# Designing a nanobody against a DUF2829 protein

The target is a DUF2829 domain-containing protein from Bacillota.

Target sequence: MFDIEKMRIVPMTLGKYFESRGWSVPYDLPKTTKGYKIENDAGLSSWMSYEEFRDRYKEYMGLSFSGALELLKQGCAVAREGWNGKGIFIVLQKPDANSKMTHPYIYIDTTELVTDSDLAPKDRVPWVASQTDLLAEDWVIVL

Starting nanobody, numbered sequentially like the target: EVQLVESGGGLVQAGGSLRLSCVASGINANLYLAAWYRQPPGNERDWVATILGKKARYADSVKGRFTVSRDNAKNTLYLQMNSLEPEDTATYYCWDGLQNIWGQGTLVTVSS

The two are predicted to dock like this:
Amino acid sequence: MFDIEKMRIVPMTLGKYFESRGWSVPYDLPKTTKGYKIENDAGLSSWMSYEEFRDRYKEYMGLSFSGALELLKQGCAVAREGWNGKGIFIVLQKPDANSKMTHPYIYIDTTELVTDSDLAPKDRVPWVASQTDLLAEDWVIVL
Amino acid sequence: EVQLVESGGGLVQAGGSLRLSCVASGINANLYLAAWYRQPPGNERDWVATILGKKARYADSVKGRFTVSRDNAKNTLYLQMNSLEPEDTATYYCWDGLQNIWGQGTLVTVSS
């Protein structure tokens, strides 16, 4: 049963999935394949390639913001459905040794914006959620 | 928990063919990443073939003779073995790679 809002979904390669399970990586494994580790609330883990996940997700109705927020915490990018077609998404950034910010924050990324205007800004800026965004149920995973 | 049950093994003459089956059951049983291994008598388990999604890979010793496939509707992994040689004699094991679970094995004996 595929219920995205009841799962932990963590981006990782197939090789990293094996490492996360404590398993040796077989030499014949395509270990660099990108995908998601998927874990239900009972602790059952599996893995799915980005391509397979996207194919299954096409038939899923959009997420509430609470579901989108859990995906952000797991390292996924998310967008409102209308944003996604324009290349706009949000990401939770955790600070590292090179960061000025000392706490996690969510930013909106327009660096991949699809637009007819060369003058449109393409940037990463702190995201300020609107009431409309918080109450929306059309959130989707990007990639 | 996933369970894997292999079948289709038996005695066959060199040059013959067999088709092995592995039926997966249980929660998370989908064989998206799955493989066949074999263990010749008195030897270590050797890799035979792997399927990830729709893409298959084979050990050099079986390439061109063996074909791995999956029927998603039946949740079954197949190994079609053609042009069998006595060196193919082994117990063949099914492996679910996403759960790291093994079947019980099915014996294939290829006579001269």
């Amino acid at each position: 049963m595929f219920d995205i809002e009841k799962m932990r979904i963590v981006p990782m390669t197939l090789g990293k999935y094996f490492e996360s399970r404590g398993w040796s990586v077989p030499y014949d494994l395509p270990k660099t394949t990108k995908g998601y580790k998927i874990e239900n609330d009972a602790g059952l883990s599996s893995w799915m390639s980005y391509e397979e996940f996207r194919d299954r997700y096409k038939e899923y109705m959009g997420l509430s913001f609470s579901g989108a927020l859990e995906l952000l915490k797991q390292g996924c990018a998310v967008a409102r459905e209308g944003w996604n077609g324009k290349g706009i998404f949000i990401v939770l950034q955790k600070p590292d040794a090179n960061s000025k910010m000392t706490h996690p924050y969510i930013y909106i990324d327009t660096t991949e914006l699809v637009t007819d205007s060369d003058l449109a800004p393409k940037d990463r800026v702190p995201w300020v959620a609107s009431q409309t965004d918080l109450l929306a149920e059309d959130w989707v995973i990007v990639l | 928990e996933v369970q894997l049950v292999e079948s289709g093994g038996g005695l066959v003459q060199a040059g013959g063919s067999l088709r092995l089956s592995c039926v997966a059951s249980g929660i998370n049983a989908n064989l998206y990443l799955a493989a066949w291994y074999r263990q010749p008598p008195g030897n270590e388990r050797d890799w035979v073939a792997t399927i990830l999604g729709k893409k298959a890979r084979y050990a050099d010793s079986v390439k061109g003779r063996f074909t791995v496939s999956r029927d998603n509707a039946k949740n079954t992994l197949y190994l079609q073995m053609n042009s069998l040689e006595p060196e193919d004699t082994a117990t063949y094991y099914c492996w679910d790679g996403l759960q790291n679970i093994w079947g019980q094995g099915t014996l294939v004996t290829v006579s001269s």

Every structure and binding outcome here comes from prediction, not measurement.

## R to N at position 57, Q to Y at position 99

The binder's R57 (CDR2) and Q99 (CDR3) hydrogen-bond to the target backbone at D28 and S45, respectively. Does this design outperform the starting nanobody?

No, it is predicted to underperform. Both bonds disappear, Y99 only grazes the target, and binder L98 stops packing against target Y17. Tyrosine may be too bulky for glutamine's place.

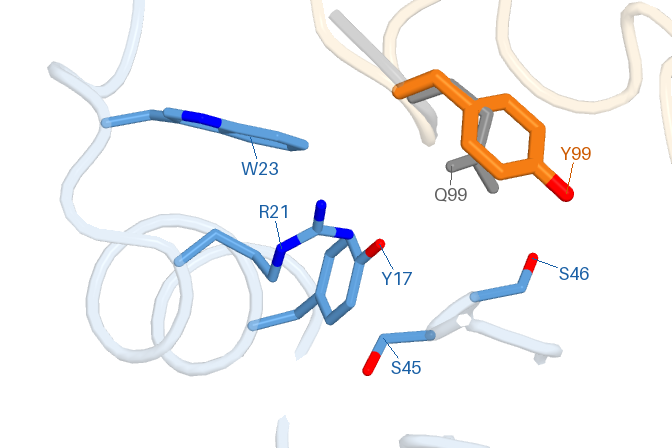
Q to Y at position 99 near target W23 and S45, with the old side chain gray, the new orange and the target blue. Each close-up shows one of several predicted models, with close polar atoms joined by dashes; the text counts only contacts that most of the models share.

## N to T at position 100

N100 in CDR3 rests against target W23. What does threonine do to binding strength?

Predicted strength falls sharply, and no reliable binding pose emerges. Threonine branches close to the backbone, which may fit poorly beside the tryptophan ring.

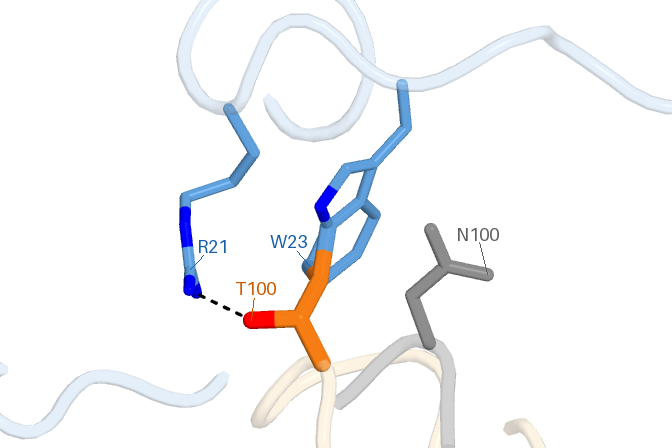
N to T at position 100, near target R21 and W23.

## L to K at position 52, Q to S at position 99

L52 in CDR2 lies against target P30, while Q99 bonds to target S45. How do these replacements affect the favourability of binding?

It drops steeply in the prediction, leaving the complex uncertain. Lysine brings charge to a nonpolar contact, and serine may be too short to reach S45; either could be responsible.

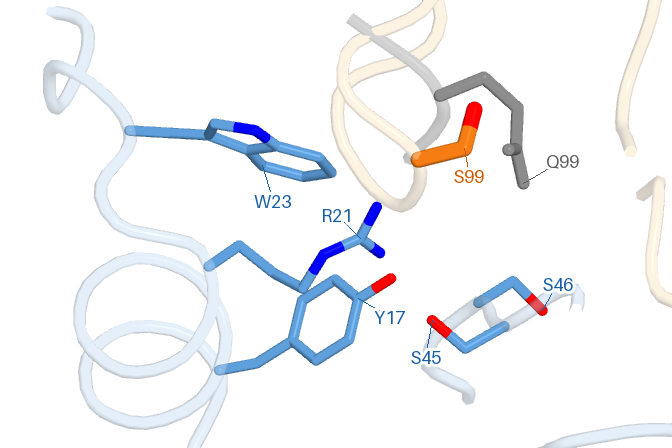
Q to S at position 99, near target S45 and S46.

## Y to H at position 32, Q to R at position 99

Y32 in CDR1 contacts target W47 and E52 and hydrogen-bonds to S49; binder Q99 holds target S45. Does this pair bring stronger binding?

No, predicted binding weakens greatly. With no dependable structure, the contacts cannot say which replacement is responsible.

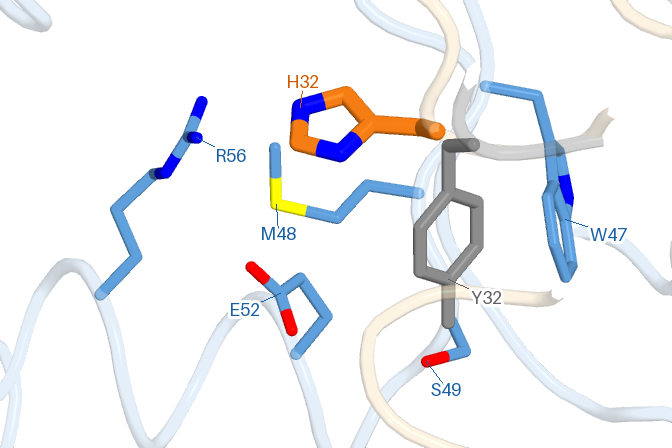
Y to H at position 32, near target W47, S49 and E52.

## N to D at position 28, Q to K at position 99

N28 in CDR1 skims the target's L44–S46 strand, where binder Q99 bonds. True or false: this design outperforms the parent sequence?

False: it is predicted to do far worse, with no convincing placement. New charges may be poorly accommodated beside this uncharged stretch.

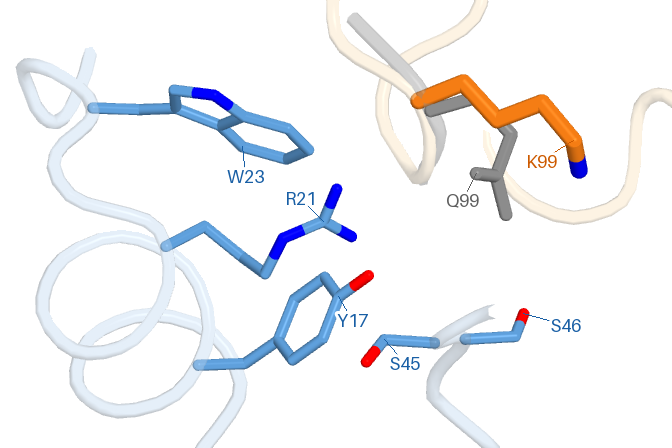
Q to K at position 99, near target R21 and S45.

## R to T at position 57

Binder R57 hydrogen-bonds to the backbone of target D28. Is it correct that threonine outperforms arginine here?

Yes, it is predicted to bind better, and this design becomes the parent sequence. T57 makes no lasting target contact, so the contacts leave the gain unexplained. The arginine's bond appears dispensable, which casts suspicion on position 99 in the first design.

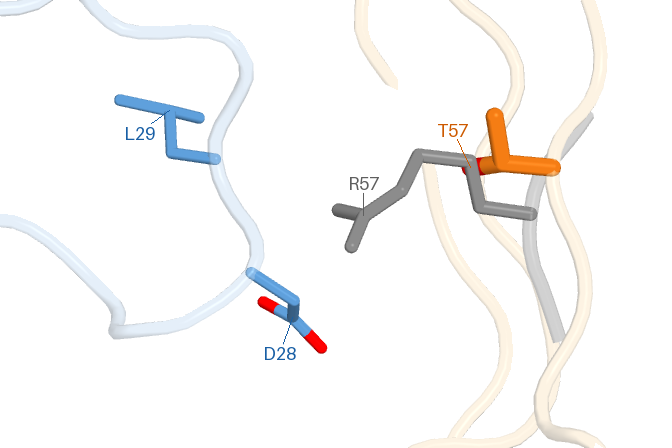
R to T at position 57, near target D28 and L29.

## N to D at position 28, Q to R at position 99

In the new parent sequence, N28 and Q99 both hydrogen-bond to the backbone of target S45. What is the impact of replacing both?

Modelled binding strength decreases. Binder D28 only brushes target L44, and R99 only brushes target W23. Losing both bonds probably loosens the hold on the strand.

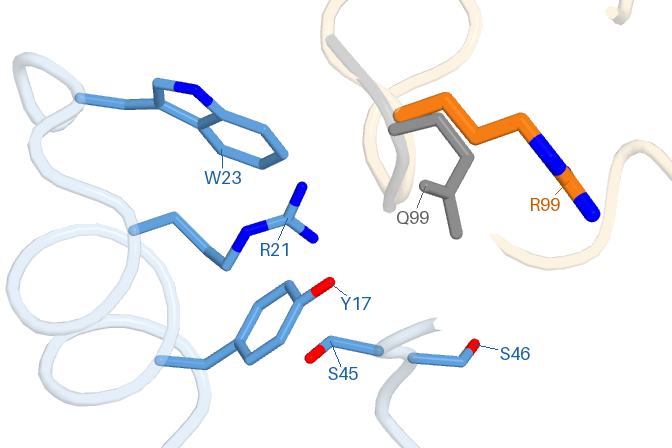
Q to R at position 99, near target W23 and S45.

## N to Q at position 28, Y to L at position 32

Binder N28 bonds to target S45, while Y32 bonds to target S49 and lies against S49 and E52. How does the favourability of binding respond?

It is predicted to go down. Q28 meets target L44 and L32 keeps the E52 contact, but both hydrogen bonds vanish, perhaps with too little gained in return.

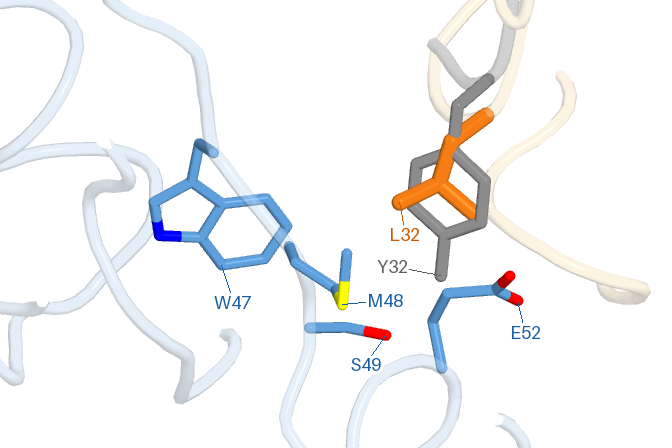
Y to L at position 32, near target S49 and E52.

## Y to M at position 32, G to Y at position 53

Binder Y32 engages target S49 and E52; G53 in CDR2 has no consistent contact. Do these replacements strengthen binding?

Yes, stronger binding is predicted, and both join T57 in the parent sequence. M32 keeps the E52 contact, while Y53 lies across the target's helical E51, E52 and D55 and hydrogen-bonds to D55. Binder K54 gains a salt bridge to D55, and binder W95 takes over from L33 against target L29. The new grip on the helix plausibly outweighs the lost S49 bond, although neither replacement is tested alone.

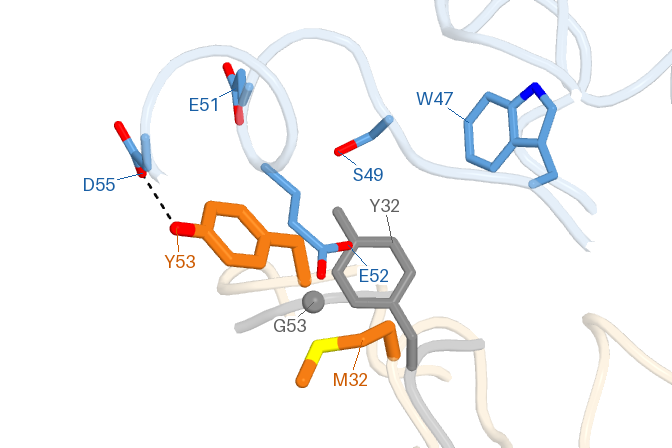
Y to M at position 32 and G to Y at position 53, near target E51, E52 and D55.

## G to Y at position 97, N to Y at position 100

G97 in CDR3 lightly touches target F18 and W23, and binder N100 leans on W23. True or false: two tyrosines here outperform the parent sequence?

False: computed binding is much poorer, and the pose is unreliable. Two large rings may crowd the target's own aromatic side chains.

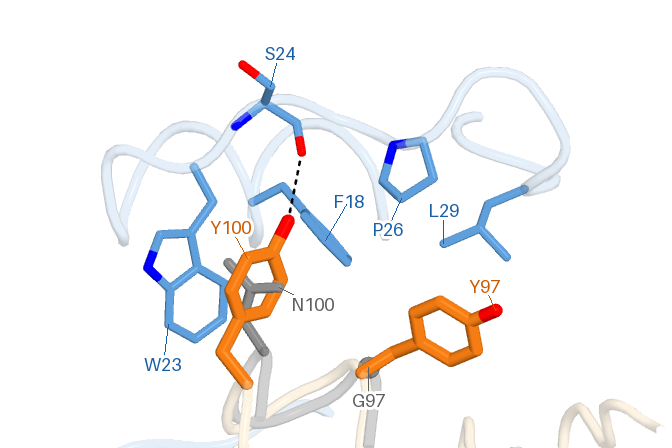
G to Y at position 97 and N to Y at position 100, near target F18 and W23.

## G to N at position 97, Q to R at position 99

Binder G97 sits beside target F18 and W23, and Q99 bonds to target S45. Is it correct that this design beats the parent sequence?

No, it is predicted to fall far behind, without a credible pose. The loop may need glycine's small size, glutamine's bond, or both.

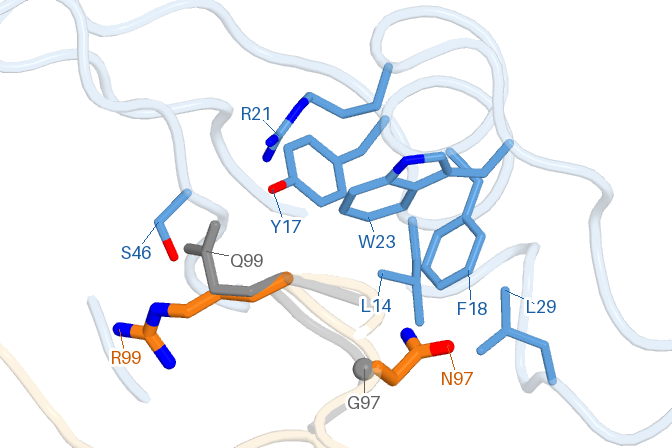
G to N at position 97 and Q to R at position 99, overlaid on the parent pose near target F18, R21 and W23.

## G to E at position 97, L to F at position 98

Binder G97 grazes target F18 and W23. Its neighbour L98 contacts target W47 and uses its backbone to bond to target Y17. What happens to binding strength?

It decreases greatly in the prediction, and no trustworthy complex forms. Glutamate may bury a charge among aromatic rings, or phenylalanine may overfill leucine's space.

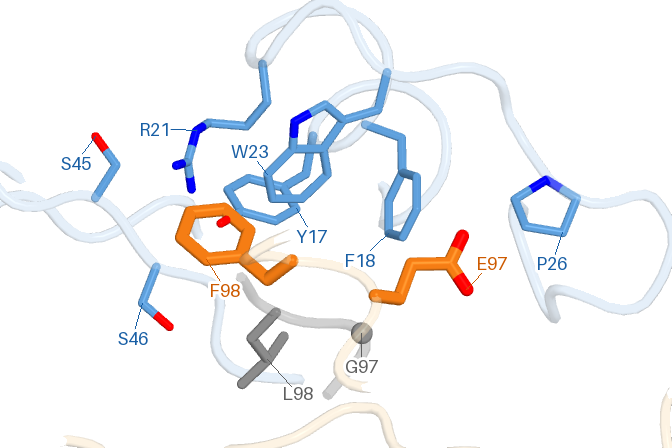
G to E at position 97 and L to F at position 98, overlaid on the parent pose near target Y17, F18 and W23.

## K to R at position 54

K54 in CDR2 forms a salt bridge with target D55. How does arginine affect the favourability of binding?

It is predicted to be about the same, so lysine stays. Arginine keeps the bridge, suggesting that either positive side chain serves, although it also approaches the like charge of the target's own R54.

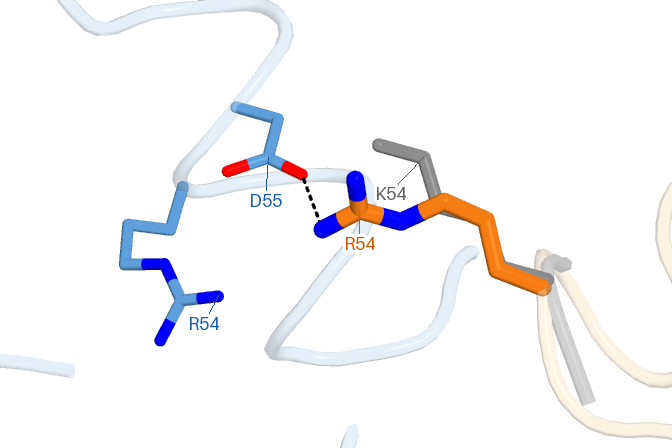
K to R at position 54, near target R54 and D55.

## Y to L at position 53, G to L at position 97

Binder Y53 covers target E51, E52 and D55, while G97 skims target F18 and W23. Do two leucines bring stronger binding?

No, modelled binding is far weaker, with no clear placement. Leucine cannot supply tyrosine's hydrogen bond to D55, and it may be too large for position 97.

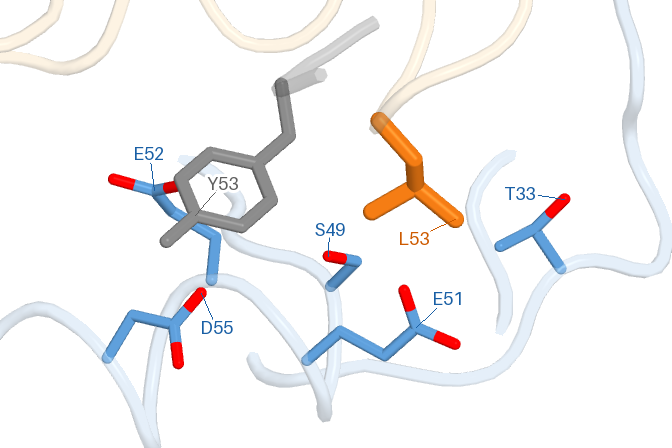
Y to L at position 53, near target E51, E52 and D55.

## N to L at position 28, L to K at position 98

Binder N28 now only brushes target L44; L98 contacts target W47 and Y17. True or false: this design outperforms the parent sequence?

True, by prediction, and both replacements are kept. K98 retains the W47 contact and Y17 bond, adding a hydrogen bond to the target's W47 backbone and a salt bridge to E52. Lysine's long carbon chain seems to stand in for leucine while its charged tip reaches polar partners. Binder L28 and I27 settle against target F2 and M1, respectively, so either replacement could contribute.

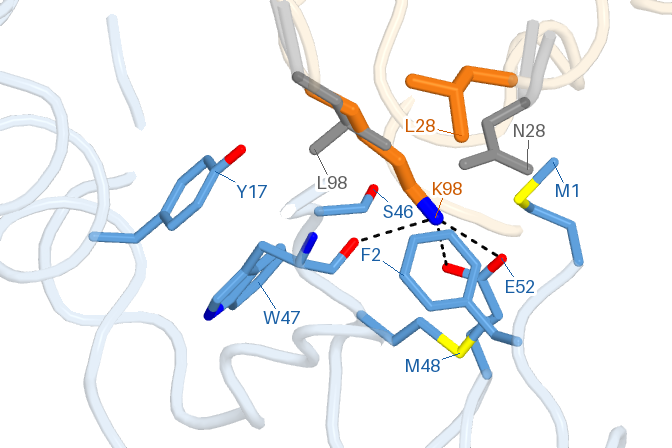
N to L at position 28 and L to K at position 98, near target F2, W47 and E52.

## L to Y at position 33, Y to W at position 53

L33 in CDR1 touches target L14, and binder Y53 lies along the target helix, bonding to D55. Is it correct that larger side chains perform better?

No, predicted binding is far worse, and the pose is uncertain. Tyrosine may crowd L14, while tryptophan lacks the hydroxyl suited to D55.

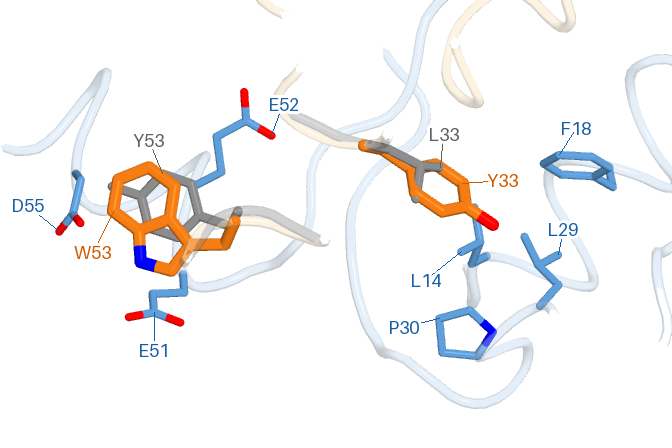
L to Y at position 33 and Y to W at position 53, overlaid on the parent pose near target L14 and D55.

## What this target wants from a binder

The best design carries L28, M32, Y53, T57 and K98, and is predicted to bind far better than the start.

Final sequence: EVQLVESGGGLVQAGGSLRLSCVASGILANLMLAAWYRQPPGNERDWVATILYKKATYADSVKGRFTVSRDNAKNTLYLQMNSLEPEDTATYYCWDGKQNIWGQGTLVTVSS

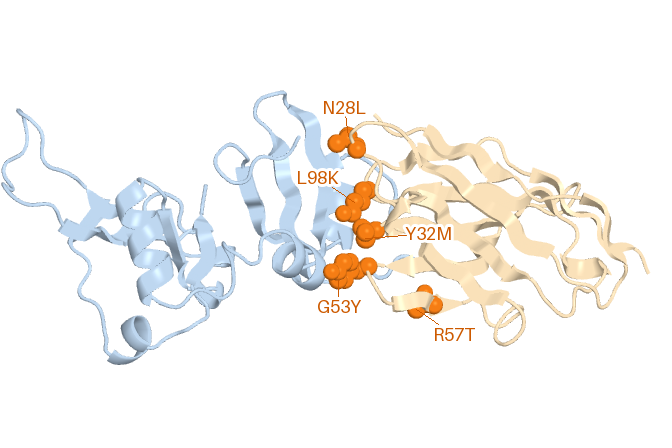
The final complex, with the target pale blue, the binder pale orange and replaced side chains as orange spheres.

The predictions favour a binder that meets the target's acidic helix with tyrosine at 53, lysine at 98 and a positive charge at 54, while M32 rests against target E52. Nonpolar binder residues supply further packing: I27 and L28 at the target's N-terminus, L33 on L14, L52 on P30 and T33, and W95 on F18 and L29. Framework Y37 and W47 contact target D28.

In CDR3, the predictions favour keeping G97, Q99 for its bond to target S45, and N100 against target W23. Every design altering these fares worse, though only position 100 is tested alone. They also discourage enlarging positions 33 and 53 together, and pairing lysine at 52 with serine at 99.